The starting design is a 90-residue helical minibinder that sits against a DUF2642 domain-containing protein from Lactobacillaceae.

Target sequence: MDMEQLKPIEASILQAYELNCVVQLTLSDGRQPSGLIAAVNDHQLLLNQQAGVVNQVALDDVTAIDFLAQSWWQR

Starting design: SKKLLKIFLELVEAAKKYKDDEEKLLSAQKKIFKKYMEEEKDEEKKPRLKAFILNIIYSLMGKSKEELKKAEENADEIVDKYAKIFKIDD

In silico complex, binder last:
Amino acid sequence: MDMEQLKPIEASILQAYELNCVVQLTLSDGRQPSGLIAAVNDHQLLLNQQAGVVNQVALDDVTAIDFLAQSWWQR
Amino acid sequence: SKKLLKIFLELVEAAKKYKDDEEKLLSAQKKIFKKYMEEEKDEEKKPRLKAFILNIIYSLMGKSKEELKKAEENADEIVDKYAKIFKIDD
Repeated sequence: MDMEQLKPIEASILQAYELNCVVQLTLSDGRQPSGLIAAVNDHQLLLNQQAGVVNQVALDDVTAIDFLAQSWWQR
Repeated sequence: SKKLLKIFLELVEAAKKYKDDEEKLLSAQKKIFKKYMEEEKDEEKKPRLKAFILNIIYSLMGKSKEELKKAEENADEIVDKYAKIFKIDD
């Protein structure tokens, strides 16, 4: 995927994935799940919500992303 | 994938041992992370291994001792699932 074809929201999703930041997503239906992004491809992401809950989220369903905490893991 | 299983089991053991001591748990998790990240010399694998370890640590947070025991019993299945997600081969 060319970098210049990425929507701003998709770029933020990739940044959160690469930095291992905890995020809260806002979905088209108003749900706001939180967690670590475990994987991203051209169509969907996998959100690790703790306690073994991993959900598929279509990228087109994500309307906003909030970075909740910089990873304490990064120092 | 025996390496990934070893990493997972070390993380579960730390979670069981230090369940009531968050500072010691964090210290143990950082030691395990540093050990395996320093051991991995393949630059392509490093980001994927980082994601694997951190997502395991995150998924284990808040589990009860019973849930951690269950995770230990199902370790092979959990590790295989995560290895496919993060595209890691041992």

Binder helix 3 lies across the target's strands, where Y58 rests on target V22, G35, L36, N48 and Q50, and N55 hydrogen bonds to target N48. Helix 2 leans on target W73, the loop after helix 3 reaches target W72 and A51, and helix 4 covers target A38 and L46. Every structure, gain, loss and tie here is computed rather than measured. Swaps are always in the binder, and the parent sequence means the best design so far.

With Y58F and Y82W, the modelled interface improves. F58 keeps the tyrosine's partners and adds target Q49. On helix 4, the larger W82 settles onto target N48 and V54, which Y82 only grazes, while helix 2 shifts from target W73 toward W72. Fuller coverage of the strands may explain the gain, though neither swap is tested alone. Both enter the parent sequence.

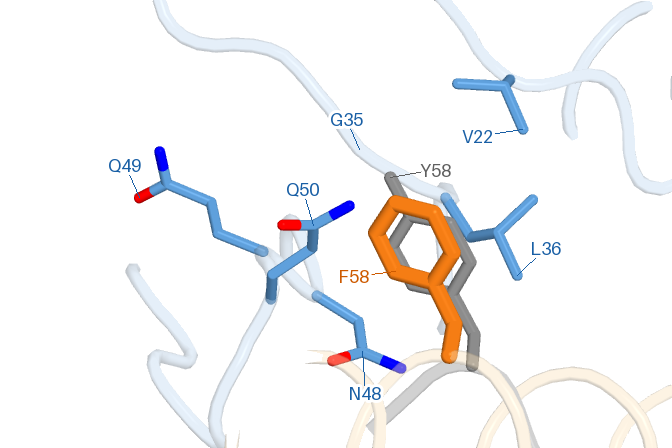
Y58F with target V22, G35, L36, N48, Q49 and Q50, showing the old side chain in gray, the new one in orange and target residues in blue. Throughout, dashed lines are the polar contacts of just the one model drawn; the text counts only contacts that most of the models share.

Q29N with I85F makes the modelled interface deteriorate sharply. On helix 4, F85 keeps target L46 but loses A38. The pose shifts, and helix 2, including N29, turns from target W72 to W73. The phenyl ring may fit poorly where isoleucine sits, but either swap could be responsible.

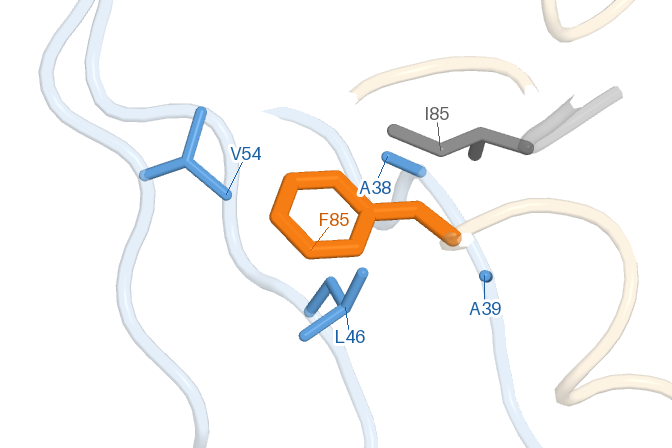
I85F beside target A38, A39, L46 and V54.

The next design combines A51N, F58S and S59Y on helix 3, and the modelled interface deteriorates badly. No reliable placement emerges, so only the old contacts offer clues. Serine probably cannot cover the broad patch under F58, and tyrosine may crowd the spot where the S59 backbone bonds to target A51 and G52.

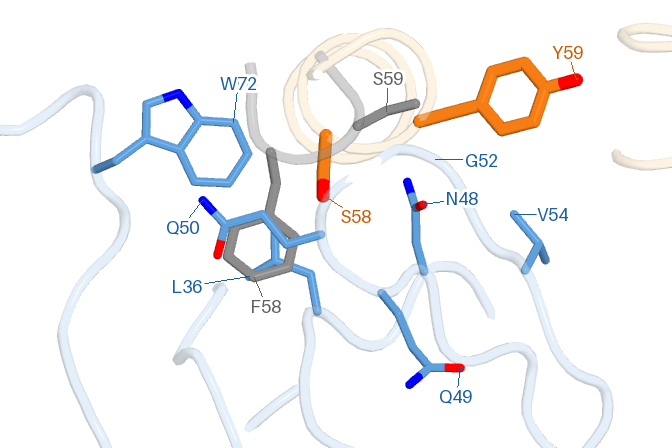
F58S and S59Y among target L36, N48, Q49, Q50 and G52.

V12L, A51L and M61K together bring a large deterioration. Position 12, on helix 1, has no lasting target contact in either form, while L51 gains target Y17. In the loop, K61 still touches target Q50 but lacks methionine's backbone hydrogen bond to target A51, and F58 loses target Q49. Those losses may outweigh the new contact.

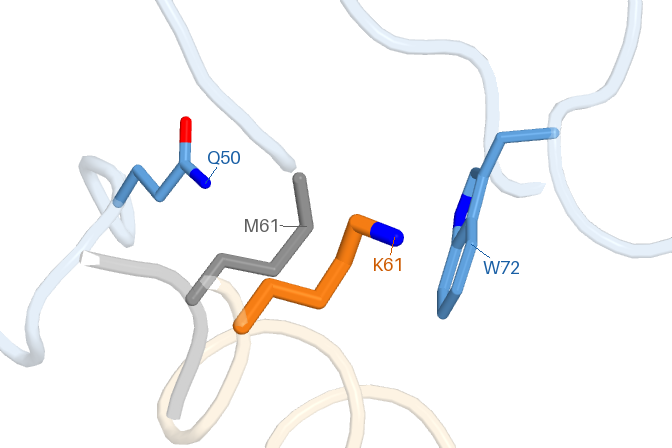
M61K near target Q50 and W72.

Pairing Q29W with M61Y also makes the modelled interface deteriorate steeply. W29 merely brushes target W72, as glutamine does, and Y61 hardly reaches target Q50. The backbone bonds from binder positions 59 and 61 to the target's A51–G52 loop disappear, along with K63's contact there, suggesting that the loop pairing is easily disturbed.

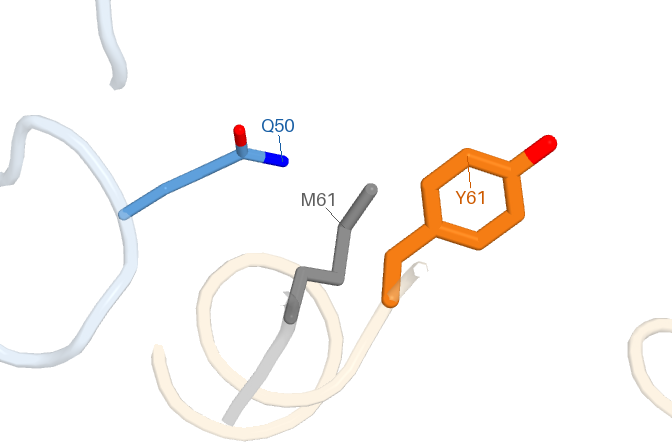
M61Y next to target Q50.

With M61Q alone, the modelled interface deteriorates. Glutamine hydrogen bonds to target Q50, but gives up methionine's packing on that residue and the backbone bond to target A51. A flexible nonpolar side chain seems to seat this loop better than a polar one of similar length.

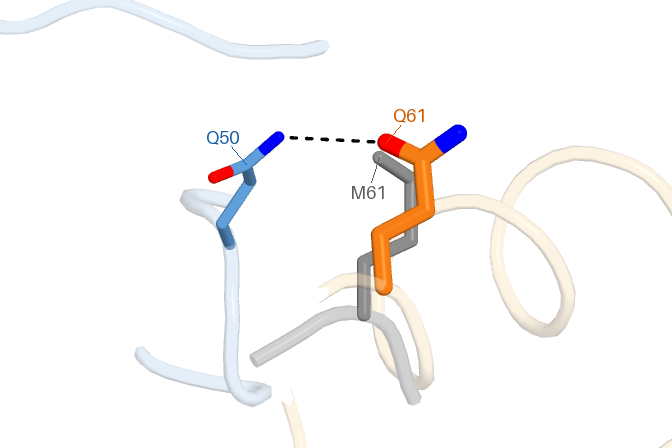
M61Q and target Q50.

A design carrying N55V and K63L deteriorates severely and has no dependable pose. In the parent sequence, N55 lies against target L36 and A38 and bonds to target N48 through both backbone and side chain, while K63 touches target A51. Valine has no amide and is a poor helix former, which makes it a plausible but unproven cause.

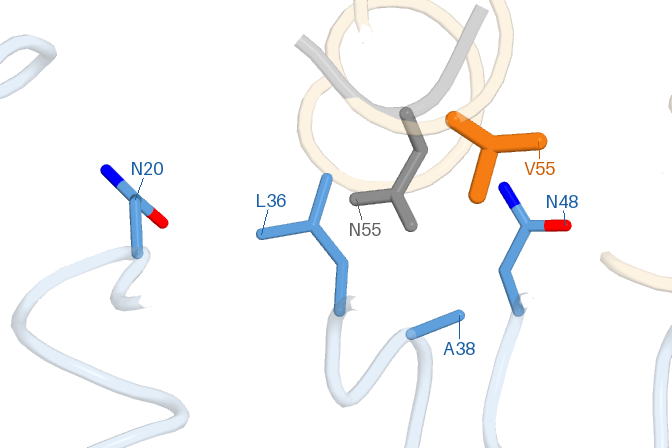
N55V with target N20, L36, A38 and N48.

Introducing F33K, L54D and F58K causes the modelled interface to deteriorate drastically, and the binder cannot be placed with confidence. The original side chains cover target W72, target N20 and W73, and the strand patch, respectively. Burying charges on those uncharged surfaces would probably cost hydration with little in return.

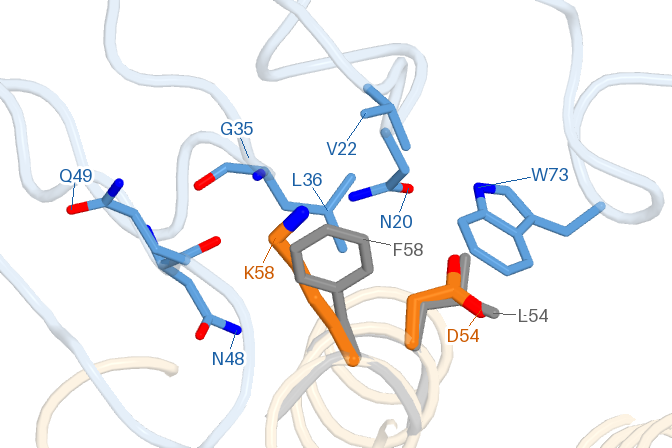
F58K and L54D, overlaid on the parent sequence's pose, with target N20, V22, L36, N48 and W73.

For K30N plus F58V, the deterioration is again large, with no trustworthy pose. Asparagine shortens a side chain that lies along target W72. Valine keeps position 58 nonpolar but is probably too small to span the patch that a ring covers, although the two effects cannot be separated.

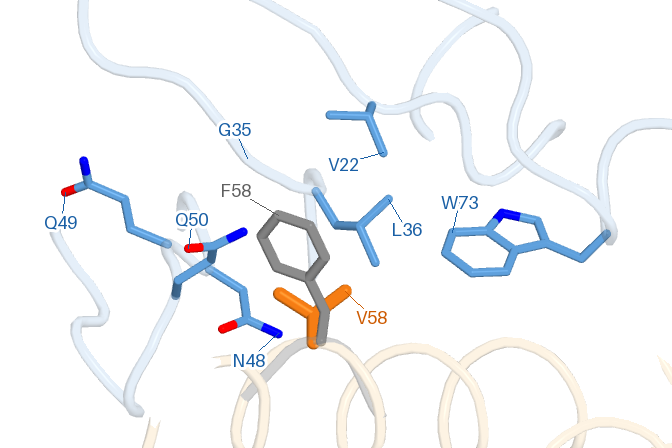
F58V, overlaid on the parent sequence's pose, with target V22, G35, L36, N48 and Q50.

When N55Q accompanies M61Y, the modelled interface deteriorates. Q55 retains asparagine's contacts and adds a hydrogen bond to the backbone of target I37. Y61, however, only skims target Q50 and A51 and loses the backbone bond. The loop is the likelier source of trouble, so glutamine at 55 remains an open question.

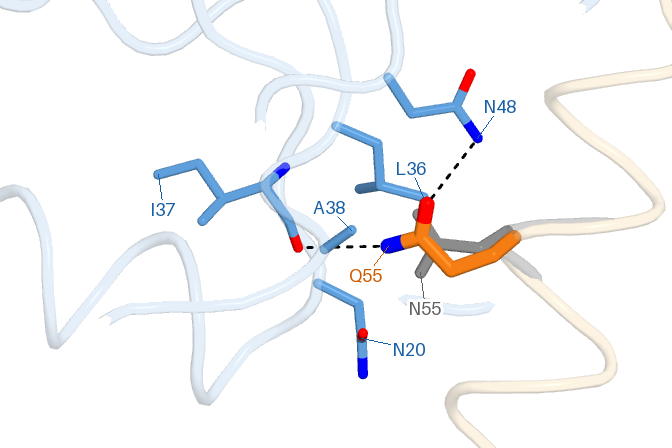
N55Q among target N20, L36, I37, A38 and N48.

K63M by itself improves the modelled interface greatly. This loop position touches target A51 before and after, and the only added contact is between W82 and target A38, so contacts hardly explain the size of the gain. Possibly an uncharged chain is easier to bury against alanine's methyl group. M63 joins the parent sequence.

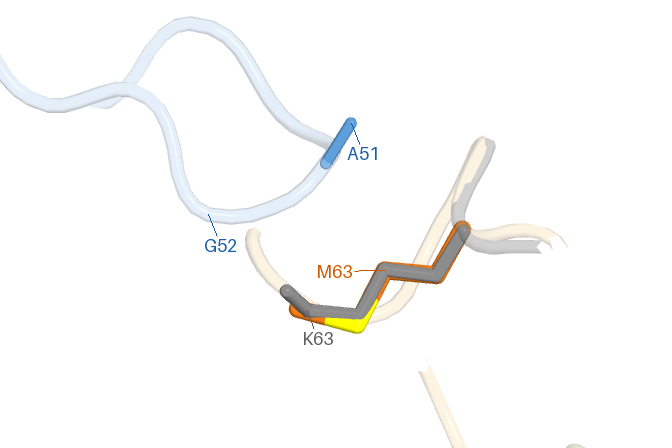
K63M beside target A51 and G52.

With F33H and K50R, the modelled interface deteriorates. Position 33 moves from target W72 to W73, and binder L26 and K30 let go of target W72 too. On helix 3, R50 hydrogen bonds to target N20, which lysine scarcely reaches, but also comes against the positive target R75. Charge repulsion, the loss of tryptophan packing or both could account for the result.

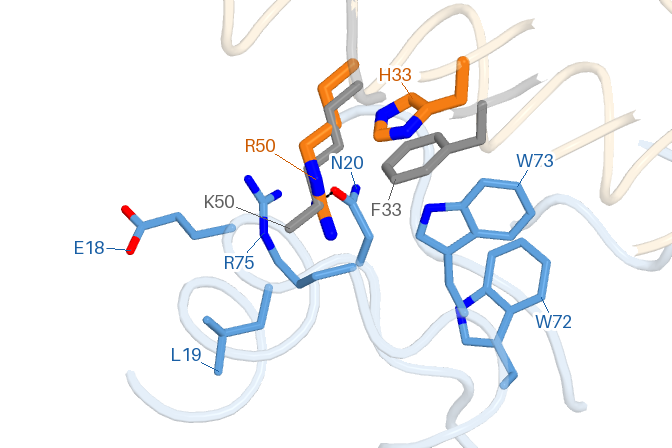
K50R and F33H with target N20, W72, W73 and R75.

The combination of L26E, F58Y and I88L improves the modelled interface. On helix 2, E26 preserves the contact with target W72 and adds a salt bridge to target R75, while Q29 now packs against and hydrogen bonds to target W72. The restored Y58 keeps the strand patch and reaches target W73, as does binder I57. Loop position 88 makes no steady contact either way. The charge pairing and closer fit around the tryptophans probably help, but no swap can be credited alone. All three pass into the parent sequence.

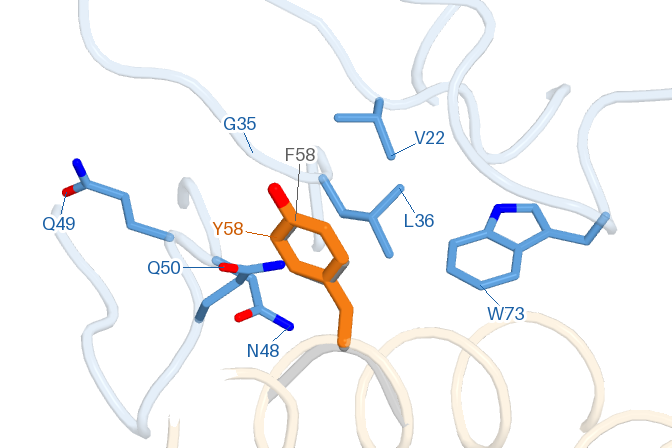
F58Y against target V22, G35, L36, N48, Q49, Q50 and W73.

Under L54W, N55W and I57W, the modelled interface deteriorates heavily, leaving no credible pose. In the parent sequence, L54 and I57 already meet target W73, and N55 bonds to target N48. Three indole rings probably overfill this face of helix 3, besides removing the amide.

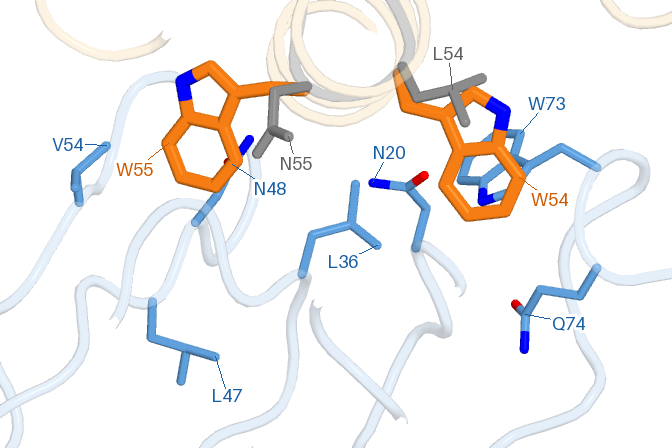
N55W and L54W, overlaid on the parent sequence's pose, with target N20, L36, N48 and W73.

K50R on its own leaves the modelled interface essentially unchanged. Arginine again turns a glancing contact with target N20 into a hydrogen bond, which may be worth little more than the bonds to water it replaces. The parent sequence keeps lysine.

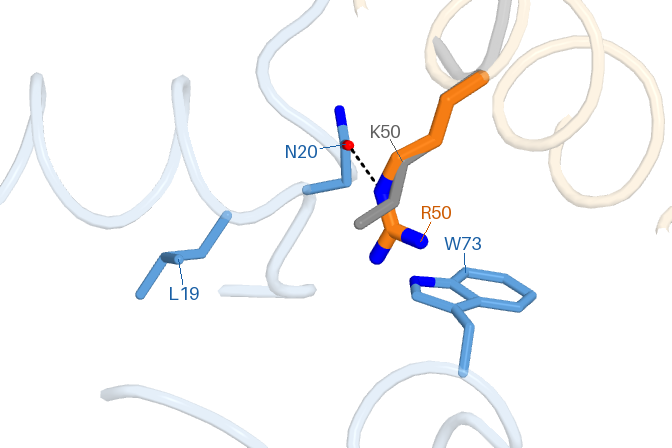
K50R near target L19, N20 and W73.

After A51Y, the modelled interface holds about level. Alanine only grazes target N20, whereas tyrosine lies against target Y17 and N20 and bonds to the backbone of that Y17. The extra contacts bring no clear benefit, and the swap is not kept.

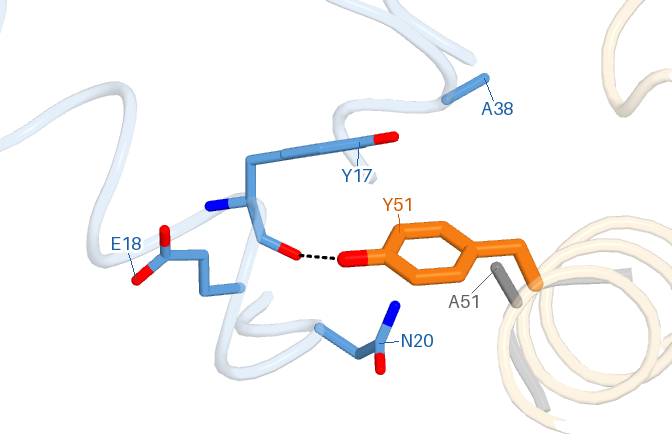
A51Y with target Y17, E18, N20 and A38.

F33L makes no appreciable difference to the modelled interface. Leucine meets target W72 as phenylalanine does, and M61 picks up target W73. An aromatic ring therefore seems unnecessary at 33, though the parent sequence retains it.

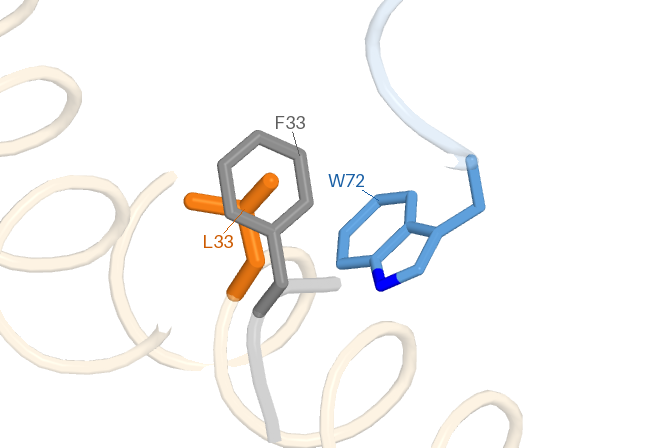
F33L beside target W72.

The best design overall carries L26E, K63M, Y82W and I88L, with position 58 back at its original tyrosine. Its modelled interface is confidently predicted and greatly improved over the start.

Final design: SKKLLKIFLELVEAAKKYKDDEEKLESAQKKIFKKYMEEEKDEEKKPRLKAFILNIIYSLMGMSKEELKKAEENADEIVDKWAKIFKLDD

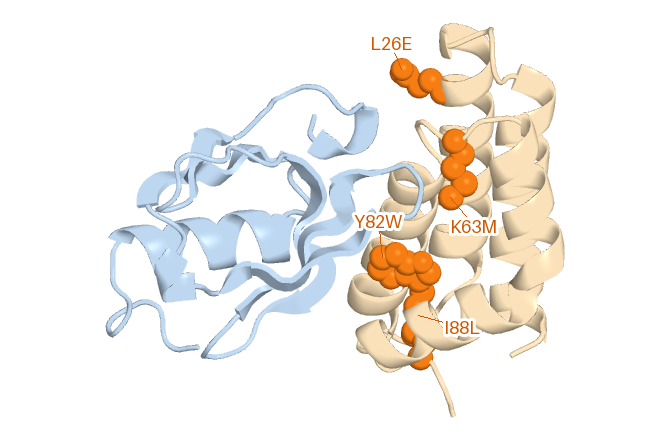
The whole final complex, with the target in pale blue, the binder in pale orange and side chains that differ from the start as orange spheres.

For this target, the predictions favor an aromatic ring, tyrosine or phenylalanine, at binder position 58, spread over target V22, G35, L36 and N48–Q50. Around it they favor an amide at 55 to bond with target N48, moderately sized nonpolar residues at 54 and 57 against target W73, and W82, I85 and F86 over the strands. The binder loop does best with methionines at 61 and 63, and with the backbones of 59 and 61 bonded to the target's A51–G52 loop. K63M is the clearest single gain. On helix 2, the favored arrangement surrounds target W72, with phenylalanine or leucine at 33 and glutamate at 26 facing target R75.

The predictions disfavor glutamine at 61 and, on evidence from combined swaps, lysine or tyrosine there, small or charged residues at 58, charges at 33 and 54, and several tryptophans crowded onto helix 3. Extra hydrogen bonds at the edge, near target Y17 and N20, offer little predicted gain.